# Antibody mutants at an interface with the copper chaperone PCu(A)C

An arginine projected from a strand of the target, the alphaproteobacterial copper chaperone PCu(A)C, and met both chains of an antibody Fv. The structures and binding changes described here were all computed, and none was measured.

Target sequence: MMRWMMTLLAGLLTAVAADAHEAAGQHGGRTTDVGAYHVELVAKGETVDLFVTNAKQEPVSAGGFKGAAILVLGGKATRIPLAPAEGNRLSGTAPMALGERPKGAVQLTGPDGATANGKLH

Starting Fv: VH: QVQLVQSGAEVKKPGASVKVSCKGSGYTFTDYYIHWVRQAPGQRLEWIGEINAETGEAKYNQKFKGRVTLTVDISASTAYMELSSLRSEDTAVYYCARESNDPWLEWVLYIWGQGTLVTVSS VL: DVVMTQSPLSLPVTPGEPASISCRSSQSLDDSLGNNGLNWYLQKPGQSPQLLIYGASKRFSGVPDRFSGSGSGTDFTLKISRVEAEDVGVYYCMQVFQQPHTFGQGTKVEIK

Here is the predicted structure of the unmutated complex.
Amino acid sequence: MMRWMMTLLAGLLTAVAADAHEAAGQHGGRTTDVGAYHVELVAKGETVDLFVTNAKQEPVSAGGFKGAAILVLGGKATRIPLAPAEGNRLSGTAPMALGERPKGAVQLTGPDGATANGKLH
Amino acid sequence: QVQLVQSGAEVKKPGASVKVSCKGSGYTFTDYYIHWVRQAPGQRLEWIGEINAETGEAKYNQKFKGRVTLTVDISASTAYMELSSLRSEDTAVYYCARESNDPWLEWVLYIWGQGTLVTVSS
Amino acid sequence: DVVMTQSPLSLPVTPGEPASISCRSSQSLDDSLGNNGLNWYLQKPGQSPQLLIYGASKRFSGVPDRFSGSGSGTDFTLKISRVEAEDVGVYYCMQVFQQPHTFGQGTKVEIK
């Protein structure tokens, strides 16, 4: 069959990957880049979860990480500590029930002690 | 364009009450907390409390609890601080300030009212 | 309450020379992630406080780069690399780590 279709498919896959900065993540949350990591924040009820992947979008063990979500709740920037949980998840509890998409940012300190921030869109 | 404009100076006798107003303009009033801070002559700044402009929920420095009441009037975009049972040591300039709700400017007061001098004298 | 202690309380300076102001808290202002709830304000004569530094070391928008903040935990410093005439006034540190929020005594900077 035609050589052109294989070339177009390769180009399409590359273009889609480059444009996916604000796409919904695997857990239905918001994704952003934080230093060398990709993260997905899921805010439901009073629970804040952060899922960490590397540059190849492979899960990275949460052990050795420290994190925070800084969410605007009731008109106030509120820092929510996130501690390692199972797998690639860090988790914390908000002081009030969360909306679906509170304004905010993520801070992540990796096992090497380097800290980076990422804005949630 | 964002402004907090406070009511004018007041002279009160001991035992009276004072109510200072703080009108916000140039922004959505209910999106921010308002703080109150005072400064007696030659003294350090002193935090009085904060109020959620949307809900009216307030938190107070325990030092002032029982004498201070913070309120808001959303329709007038105005916060109020009422201080009762005034003493001479309550003579001070009273400021309102708006807390940032920007996650990059955490816990920051950078928009201040002009201050209101309250003088308590017999 | 967190007690904030500034030093010196009075700081006469010659224009063009550096100034350094110390602020010490009675307990750590560091969260578990290395953020410090410490802000610096300047109150010029007859004016409201104006923000200079937040988060111990972050310069607020529009503040000249001759102002810098440093420190963590319980010990913090504001430095002015070359004092100018418009820098006169009283400098306050403020902890915003826990309520009630508290201020230092102030450091009066004036031209000698």
């Amino acid at each position: 069959m035609m050589r052109w279709m294989m070339t177009l498919l390769a180009g399409l896959l590359t273009a889609v990957a480059a444009d996916a900065h604000e796409a919904a993540g695997q857990h239905g949350g918001r994704t952003t880049d934080v230093g060398a990591y990709h993260v997905e924040l899921v805010a439901k009820g009073e629970t804040v979860d952060l899922f960490v992947t590397n540059a190849k979008q492979e899960p990275v063990s949460a052990g050795g990480f420290k994190g925070a979500a800084i969410l605007v709740l009731g008109g106030k920037a509120t820092r929510i500590p996130l501690a390692p949980a199972e797998g690639n998840r860090l988790s914390g509890t908000a002081p009030m029930a969360l909306g679906e998409r509170p304004k905010g940012a993520v801070q992540l300190t990796g096992p090497d002690g380097a800290t980076a921030n990422g804005k949630l869109h | 364009q964002v402004q907090l404009v406070q009511s004018g100076a007041e002279v009160k006798k001991p035992g009276a009450s004072v109510k200072v107003s703080c009108k916000g303009s140039g922004y959505t009033f209910t999106d921010y907390y308002i703080h109150w801070v005072r400064q007696a002559p030659g003294q350090r700044l002193e935090w009085i409390g904060e109020i959620n402009a949307e809900t009216g929920e307030a938190k107070y420095n325990q030092k002032f609890k029982g004498r201070v009441t913070l309120t808001v009037d959303i329709s007038a975009s105005t916060a109020y601080m009422e201080l009762s049972s005034l003493r001479s040591e309550d003579t001070a300039v009273y400021y309102c300030a708006r807390e940032s709700n920007d996650p990059w400017l955490e816990w920051v007061l950078y928009i201040w009212g002009q201050g209101t001098l309250v003088t308590v004298s017999s | 309450d967190v007690v904030m202690t500034q030093s010196p309380l009075s700081l006469p300076v010659t224009p063009g020379e550096p100034a350094s102001i110390s602020c010490r808290s009675s307990q750590s202002l560091d969260d578990s992630l290395g953020n410090n709830g410490l802000n610096w304000y300047l109150q010029k004569p007859g004016q409201s406080p104006q923000l200079l530094i937040y988060g111990a070391s972050k310069r607020f928008s529009g503040v000249p780069d001759r102002f810098s903040g440093s420190g963590s935990g319980t010990d913090f410093t504001l430095k002015i690399s070359r004092v100018e005439a418009e820098d006169v006034g009283v400098y306050y540190c403020m902890q915003v780590f826990q309520q009630p929020h508290t201020f230092g005594q102030g450091t009066k900077v004036e031209i000698k």

Residues were numbered sequentially along each chain, without an antibody numbering scheme. The arginine, target R79, initially formed salt bridges with VH E106 and VL D31, while target K76 paired with VH E50 and VH E99. Each mutant was made from and compared with the baseline, the best design up to that point.

## VH contacts around target N117 and K76

VH W104F replaced a CDR-H3 tryptophan that lay against target A105, N117, G118 and K119. The mutant's predicted grip on the target tightened, and it became the baseline. Phenylalanine kept these contacts except G118, and VH P103 lost target V72. A smaller ring apparently sufficed, although the contacts did not explain the gain.

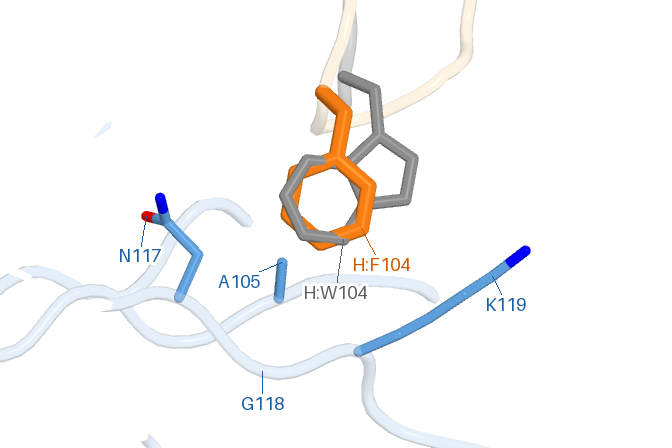
VH W104F is shown with the old side chain in gray, the new one in orange, and target A105, N117, G118 and K119 in blue. In every panel, a dashed line is a polar contact in that particular model; only those that persist from model to model count as bonds in the text.

VH E50D shortened the CDR-H2 glutamate that paired with target K76. Binding after the mutation was predicted to be weaker. No reliable pose emerged, but aspartate, shorter by a methylene, may have reached the lysine less easily.

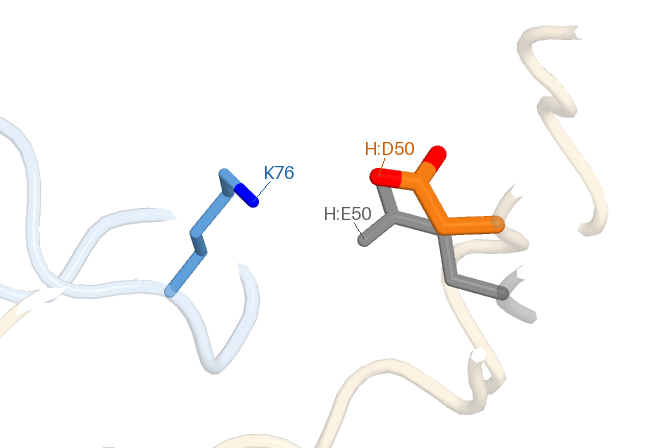
VH E50D is shown with target K76.

## CDR-L1 at target K66 to A68

VL L33V altered a leucine that rested on target K66, G67 and A68. With valine, the modelled Fv appeared to bind far less tightly. Its placement was uncertain; a shorter side chain, branched close to the backbone, perhaps fitted this strand poorly.

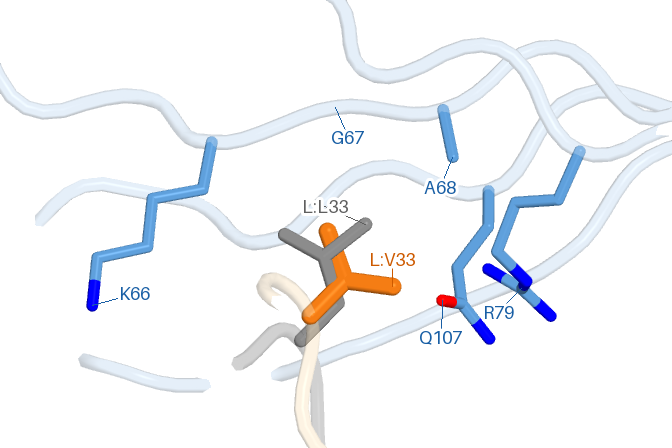
VL L33V is shown with target K66, G67, A68, R79 and Q107.

## VH residues near target G75 and A77

VH N101G removed a CDR-H3 side chain that touched target G75. Relative to the baseline, the mutant was predicted to bind worse. Glycine made no lasting contact and the Fv sat differently, suggesting that asparagine had helped position the loop.

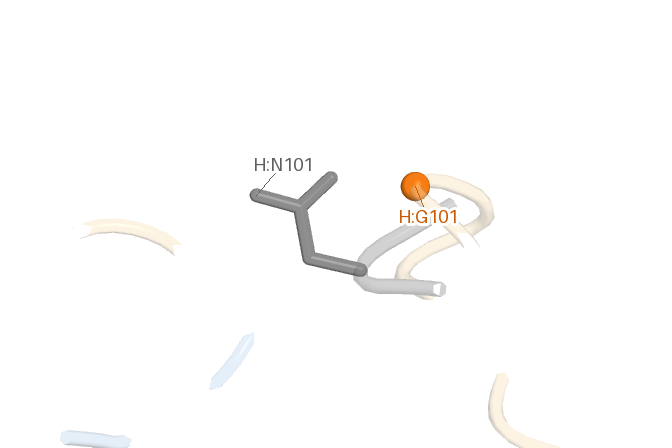
VH N101G is shown with the old binder laid onto the new pose and no target residue close enough to draw.

VH W107H exchanged a CDR-H3 tryptophan that only grazed target A77. Once it was introduced, the computed verdict was a large improvement, and the mutation joined VH W104F in the baseline. Histidine touched A77 just as lightly, leaving the gain unexplained.

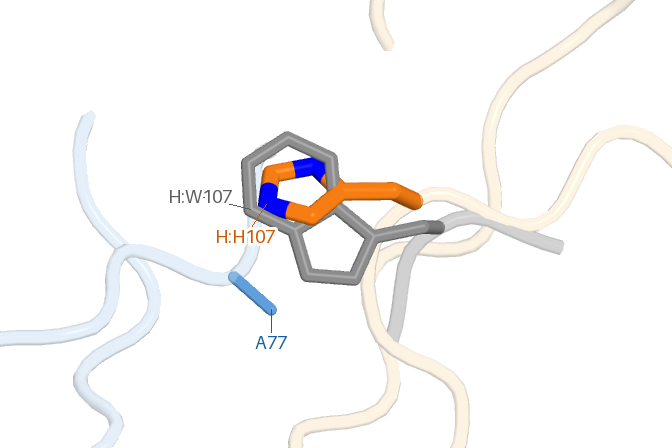
VH W107H is shown with target A77.

VH Y32S replaced a CDR-H1 tyrosine in marginal contact with target G75. The mutant's modelled grip loosened greatly. The complex could not be placed with confidence. Since the tyrosine had scarcely met the target, its ring may instead have supported the antibody's own loops.

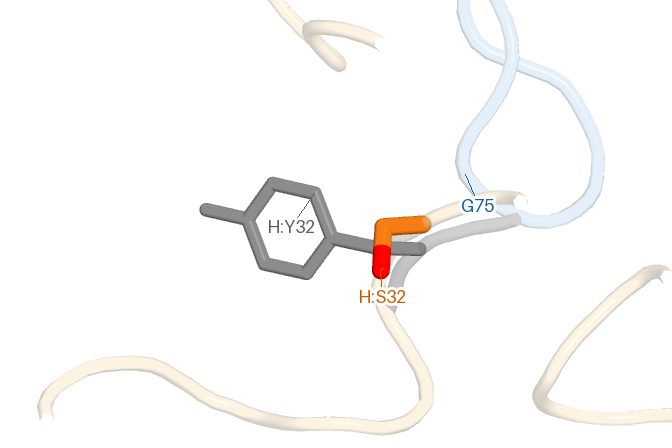
VH Y32S is shown with target G75.

## Around target Q107 and R79

VL N35Y replaced a CDR-L1 asparagine that hydrogen-bonded to target Q107. With tyrosine, the Fv was predicted to bind about as tightly, and the mutation was not retained. The ring lay against target R79, and VH H107 met target K76. VL L33 gave up target G67 and A68 but gained target P81 and a hydrogen bond from its own backbone to Q107. These gains and losses plausibly cancelled.

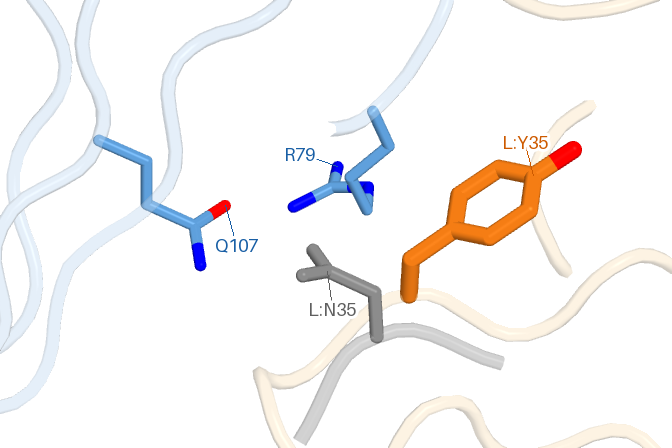
VL N35Y is shown with target R79 and Q107.

VL L33N put an amide in place of the leucine, which by then covered target Q107 as well as K66, G67 and A68. Against the baseline, this mutant was expected to bind far worse. Asparagine hydrogen-bonded to the G67 backbone, and VL N35 settled against target R79. A polar bond was apparently a poor substitute for leucine's nonpolar packing.

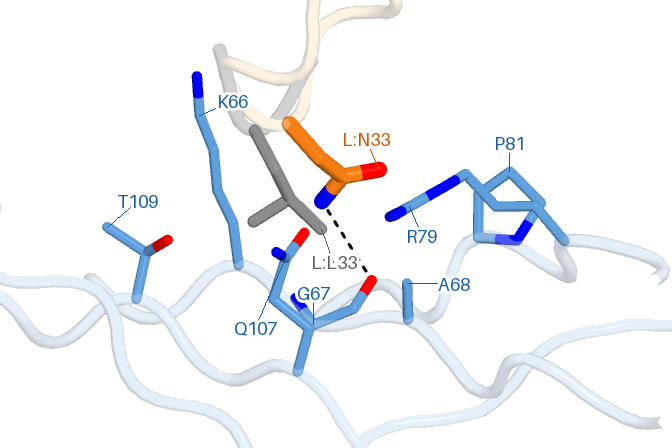
VL L33N is shown with target K66, G67, A68, R79, P81, Q107 and T109.

VH E106Q neutralized the CDR-H3 glutamate that lay against target I70 and R79 and formed a salt bridge with the latter. The predicted result was a large impairment. Glutamine still touched I70 and hydrogen-bonded to R79, so the missing charge was the likely cause.

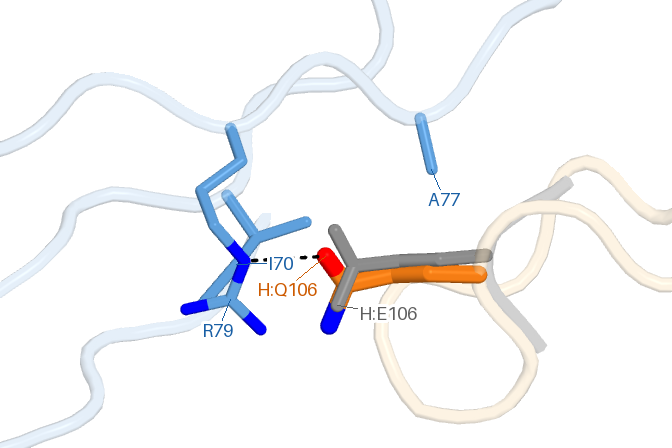
VH E106Q is shown with target I70, A77 and R79.

## CDR-H1 and CDR-L1 at target G75 and G67

VH Y32T placed threonine where tyrosine skimmed target G75. The mutant's computed grip became much looser. Threonine also skimmed G75, while VH P103 gained target V72 and VL N35 gained target R79. These contacts did not account for the loss, which, as with serine, suggested a structural role for the ring.

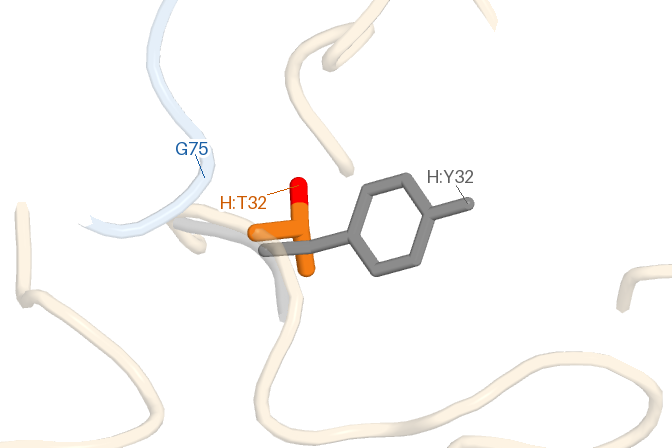
VH Y32T is shown with target G75.

VL L33G removed the side chain that covered target K66, G67, A68 and Q107. Predicted binding afterward was weaker. Glycine had no persistent contact, and VL N35 lost its hydrogen bond to Q107. The penalty was smaller than for valine or asparagine, perhaps because an empty space cost less than an ill-fitting group.

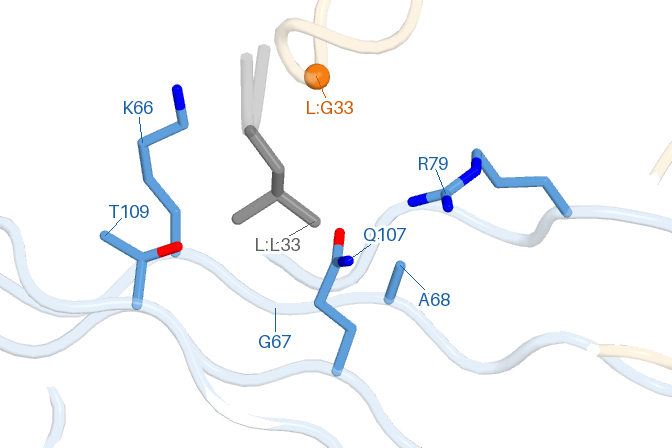
VL L33G is shown with target K66, G67, A68, R79, Q107 and T109.

VH Y33K replaced a CDR-H1 tyrosine that leaned on target G75 and K76. With lysine, the modelled Fv appeared to bind far less tightly. No dependable pose was obtained. Loss of the ring and a positive charge beside K76 could both have contributed.

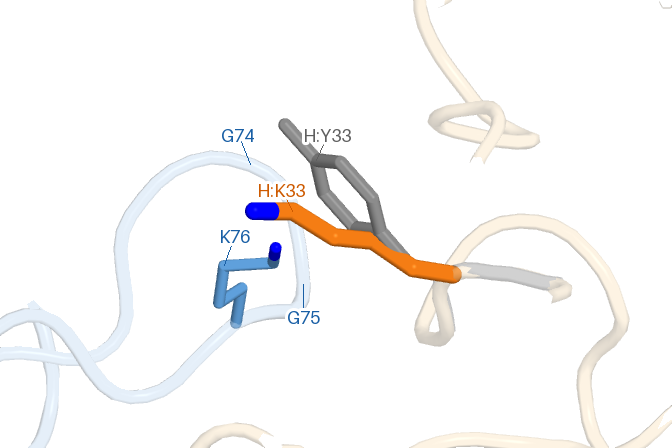
VH Y33K is shown laid onto the earlier design's pose, with target G74, G75 and K76.

## CDR-H3 and CDR-L1 around target R79

VH E106D shortened the glutamate that touched target I70 and both packed and paired with target R79. Relative to the baseline, the mutant was predicted to bind far worse. Aspartate kept the salt bridge but lost the packing against both residues. Together with the glutamine mutant, this implied that length and charge both mattered.

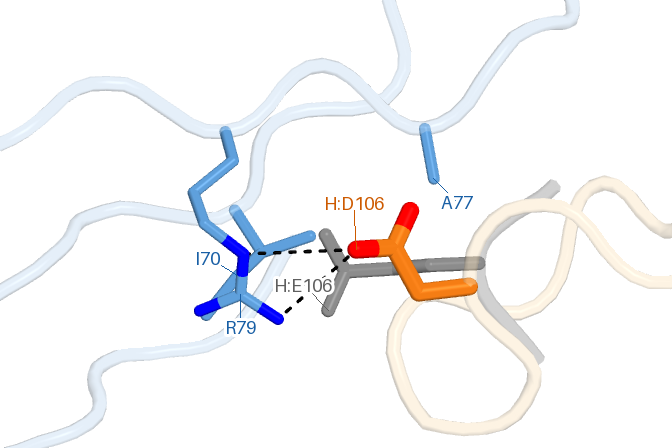
VH E106D is shown with target I70, A77 and R79.

VL L33R introduced arginine where leucine lay across target K66, G67, A68 and Q107. The computed verdict was a severe impairment. The pose was uncertain, but a long cation probably suited neither the space leucine had filled nor the nearby target K66 and R79.

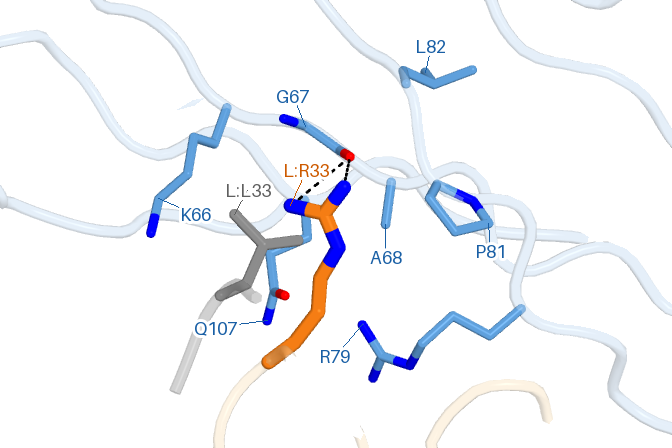
VL L33R is shown with target K66, G67, A68, R79, P81, L82 and Q107.

VL G37Y added a side chain at a CDR-L1 glycine that had no consistent target contact. The mutant's predicted grip tightened, and it became the baseline. Tyrosine hydrogen-bonded to target R79, probably helping by spanning a gap that glycine had left open.

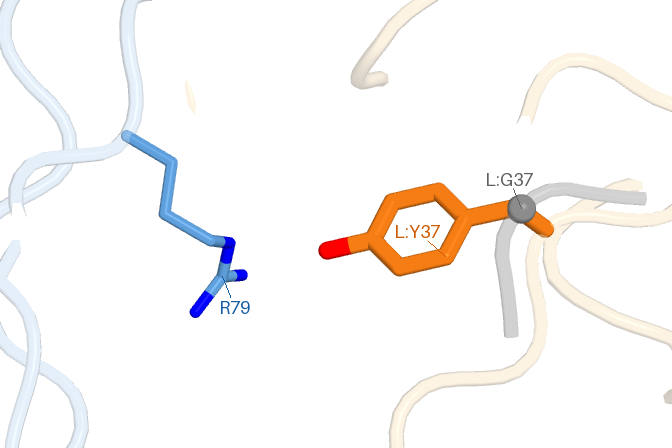
VL G37Y is shown with target R79.

VL Y37E exchanged that tyrosine, with its bond to target R79, for glutamate. Binding after the exchange was computed to be weaker. Despite its complementary charge, glutamate made no stable contact. VL L33 traded target K66 and Q107 for R79 and P81, and VL N35 lost its bond to Q107. Reach and shape seemed to count for more than charge here.

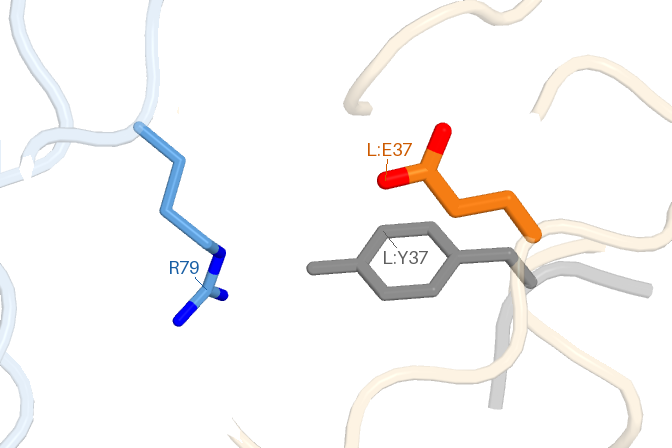
VL Y37E is shown with target R79.

## The interface as a whole

The best design carried VH W104F, VH W107H and VL G37Y. It was predicted to bind far better than the starting Fv, and its interface was modelled with confidence.

Final Fv: VH: QVQLVQSGAEVKKPGASVKVSCKGSGYTFTDYYIHWVRQAPGQRLEWIGEINAETGEAKYNQKFKGRVTLTVDISASTAYMELSSLRSEDTAVYYCARESNDPFLEHVLYIWGQGTLVTVSS VL: DVVMTQSPLSLPVTPGEPASISCRSSQSLDDSLGNNYLNWYLQKPGQSPQLLIYGASKRFSGVPDRFSGSGSGTDFTLKISRVEAEDVGVYYCMQVFQQPHTFGQGTKVEIK

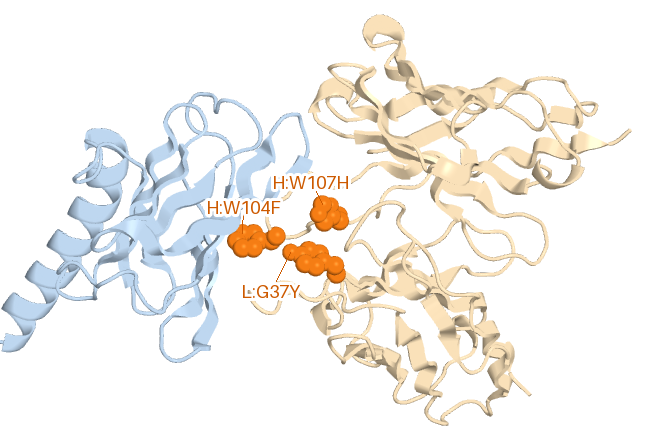
The final complex is shown with the target in pale blue, the Fv in pale orange, and side chains that differ from the start as orange spheres.

The predictions favored a binder that surrounded target R79 and K76 with acidic and aromatic side chains of sufficient reach. At R79, this meant glutamate at VH 106 and tyrosine at VL 37, alongside the untested VL D31. At K76, it meant glutamate at VH 50 and tyrosine at VH 33, alongside the untested VH E99.

Elsewhere, they favored leucine at VL 33 against target K66 to A68, and phenylalanine at VH 104 over target A105, N117 and K119. Asparagine was preferred to glycine at VH 101, where it touched target G75 and, in the final design, hydrogen-bonded to target K103. Tyrosine at VH 32 and histidine at VH 107 mattered despite little target contact, whereas VL 35 accepted either asparagine or tyrosine. The predictions disfavored shortened or neutralized acids, positive charges beside the target's basic residues, small polar replacements for VH Y32, and every tested substitute for VL L33.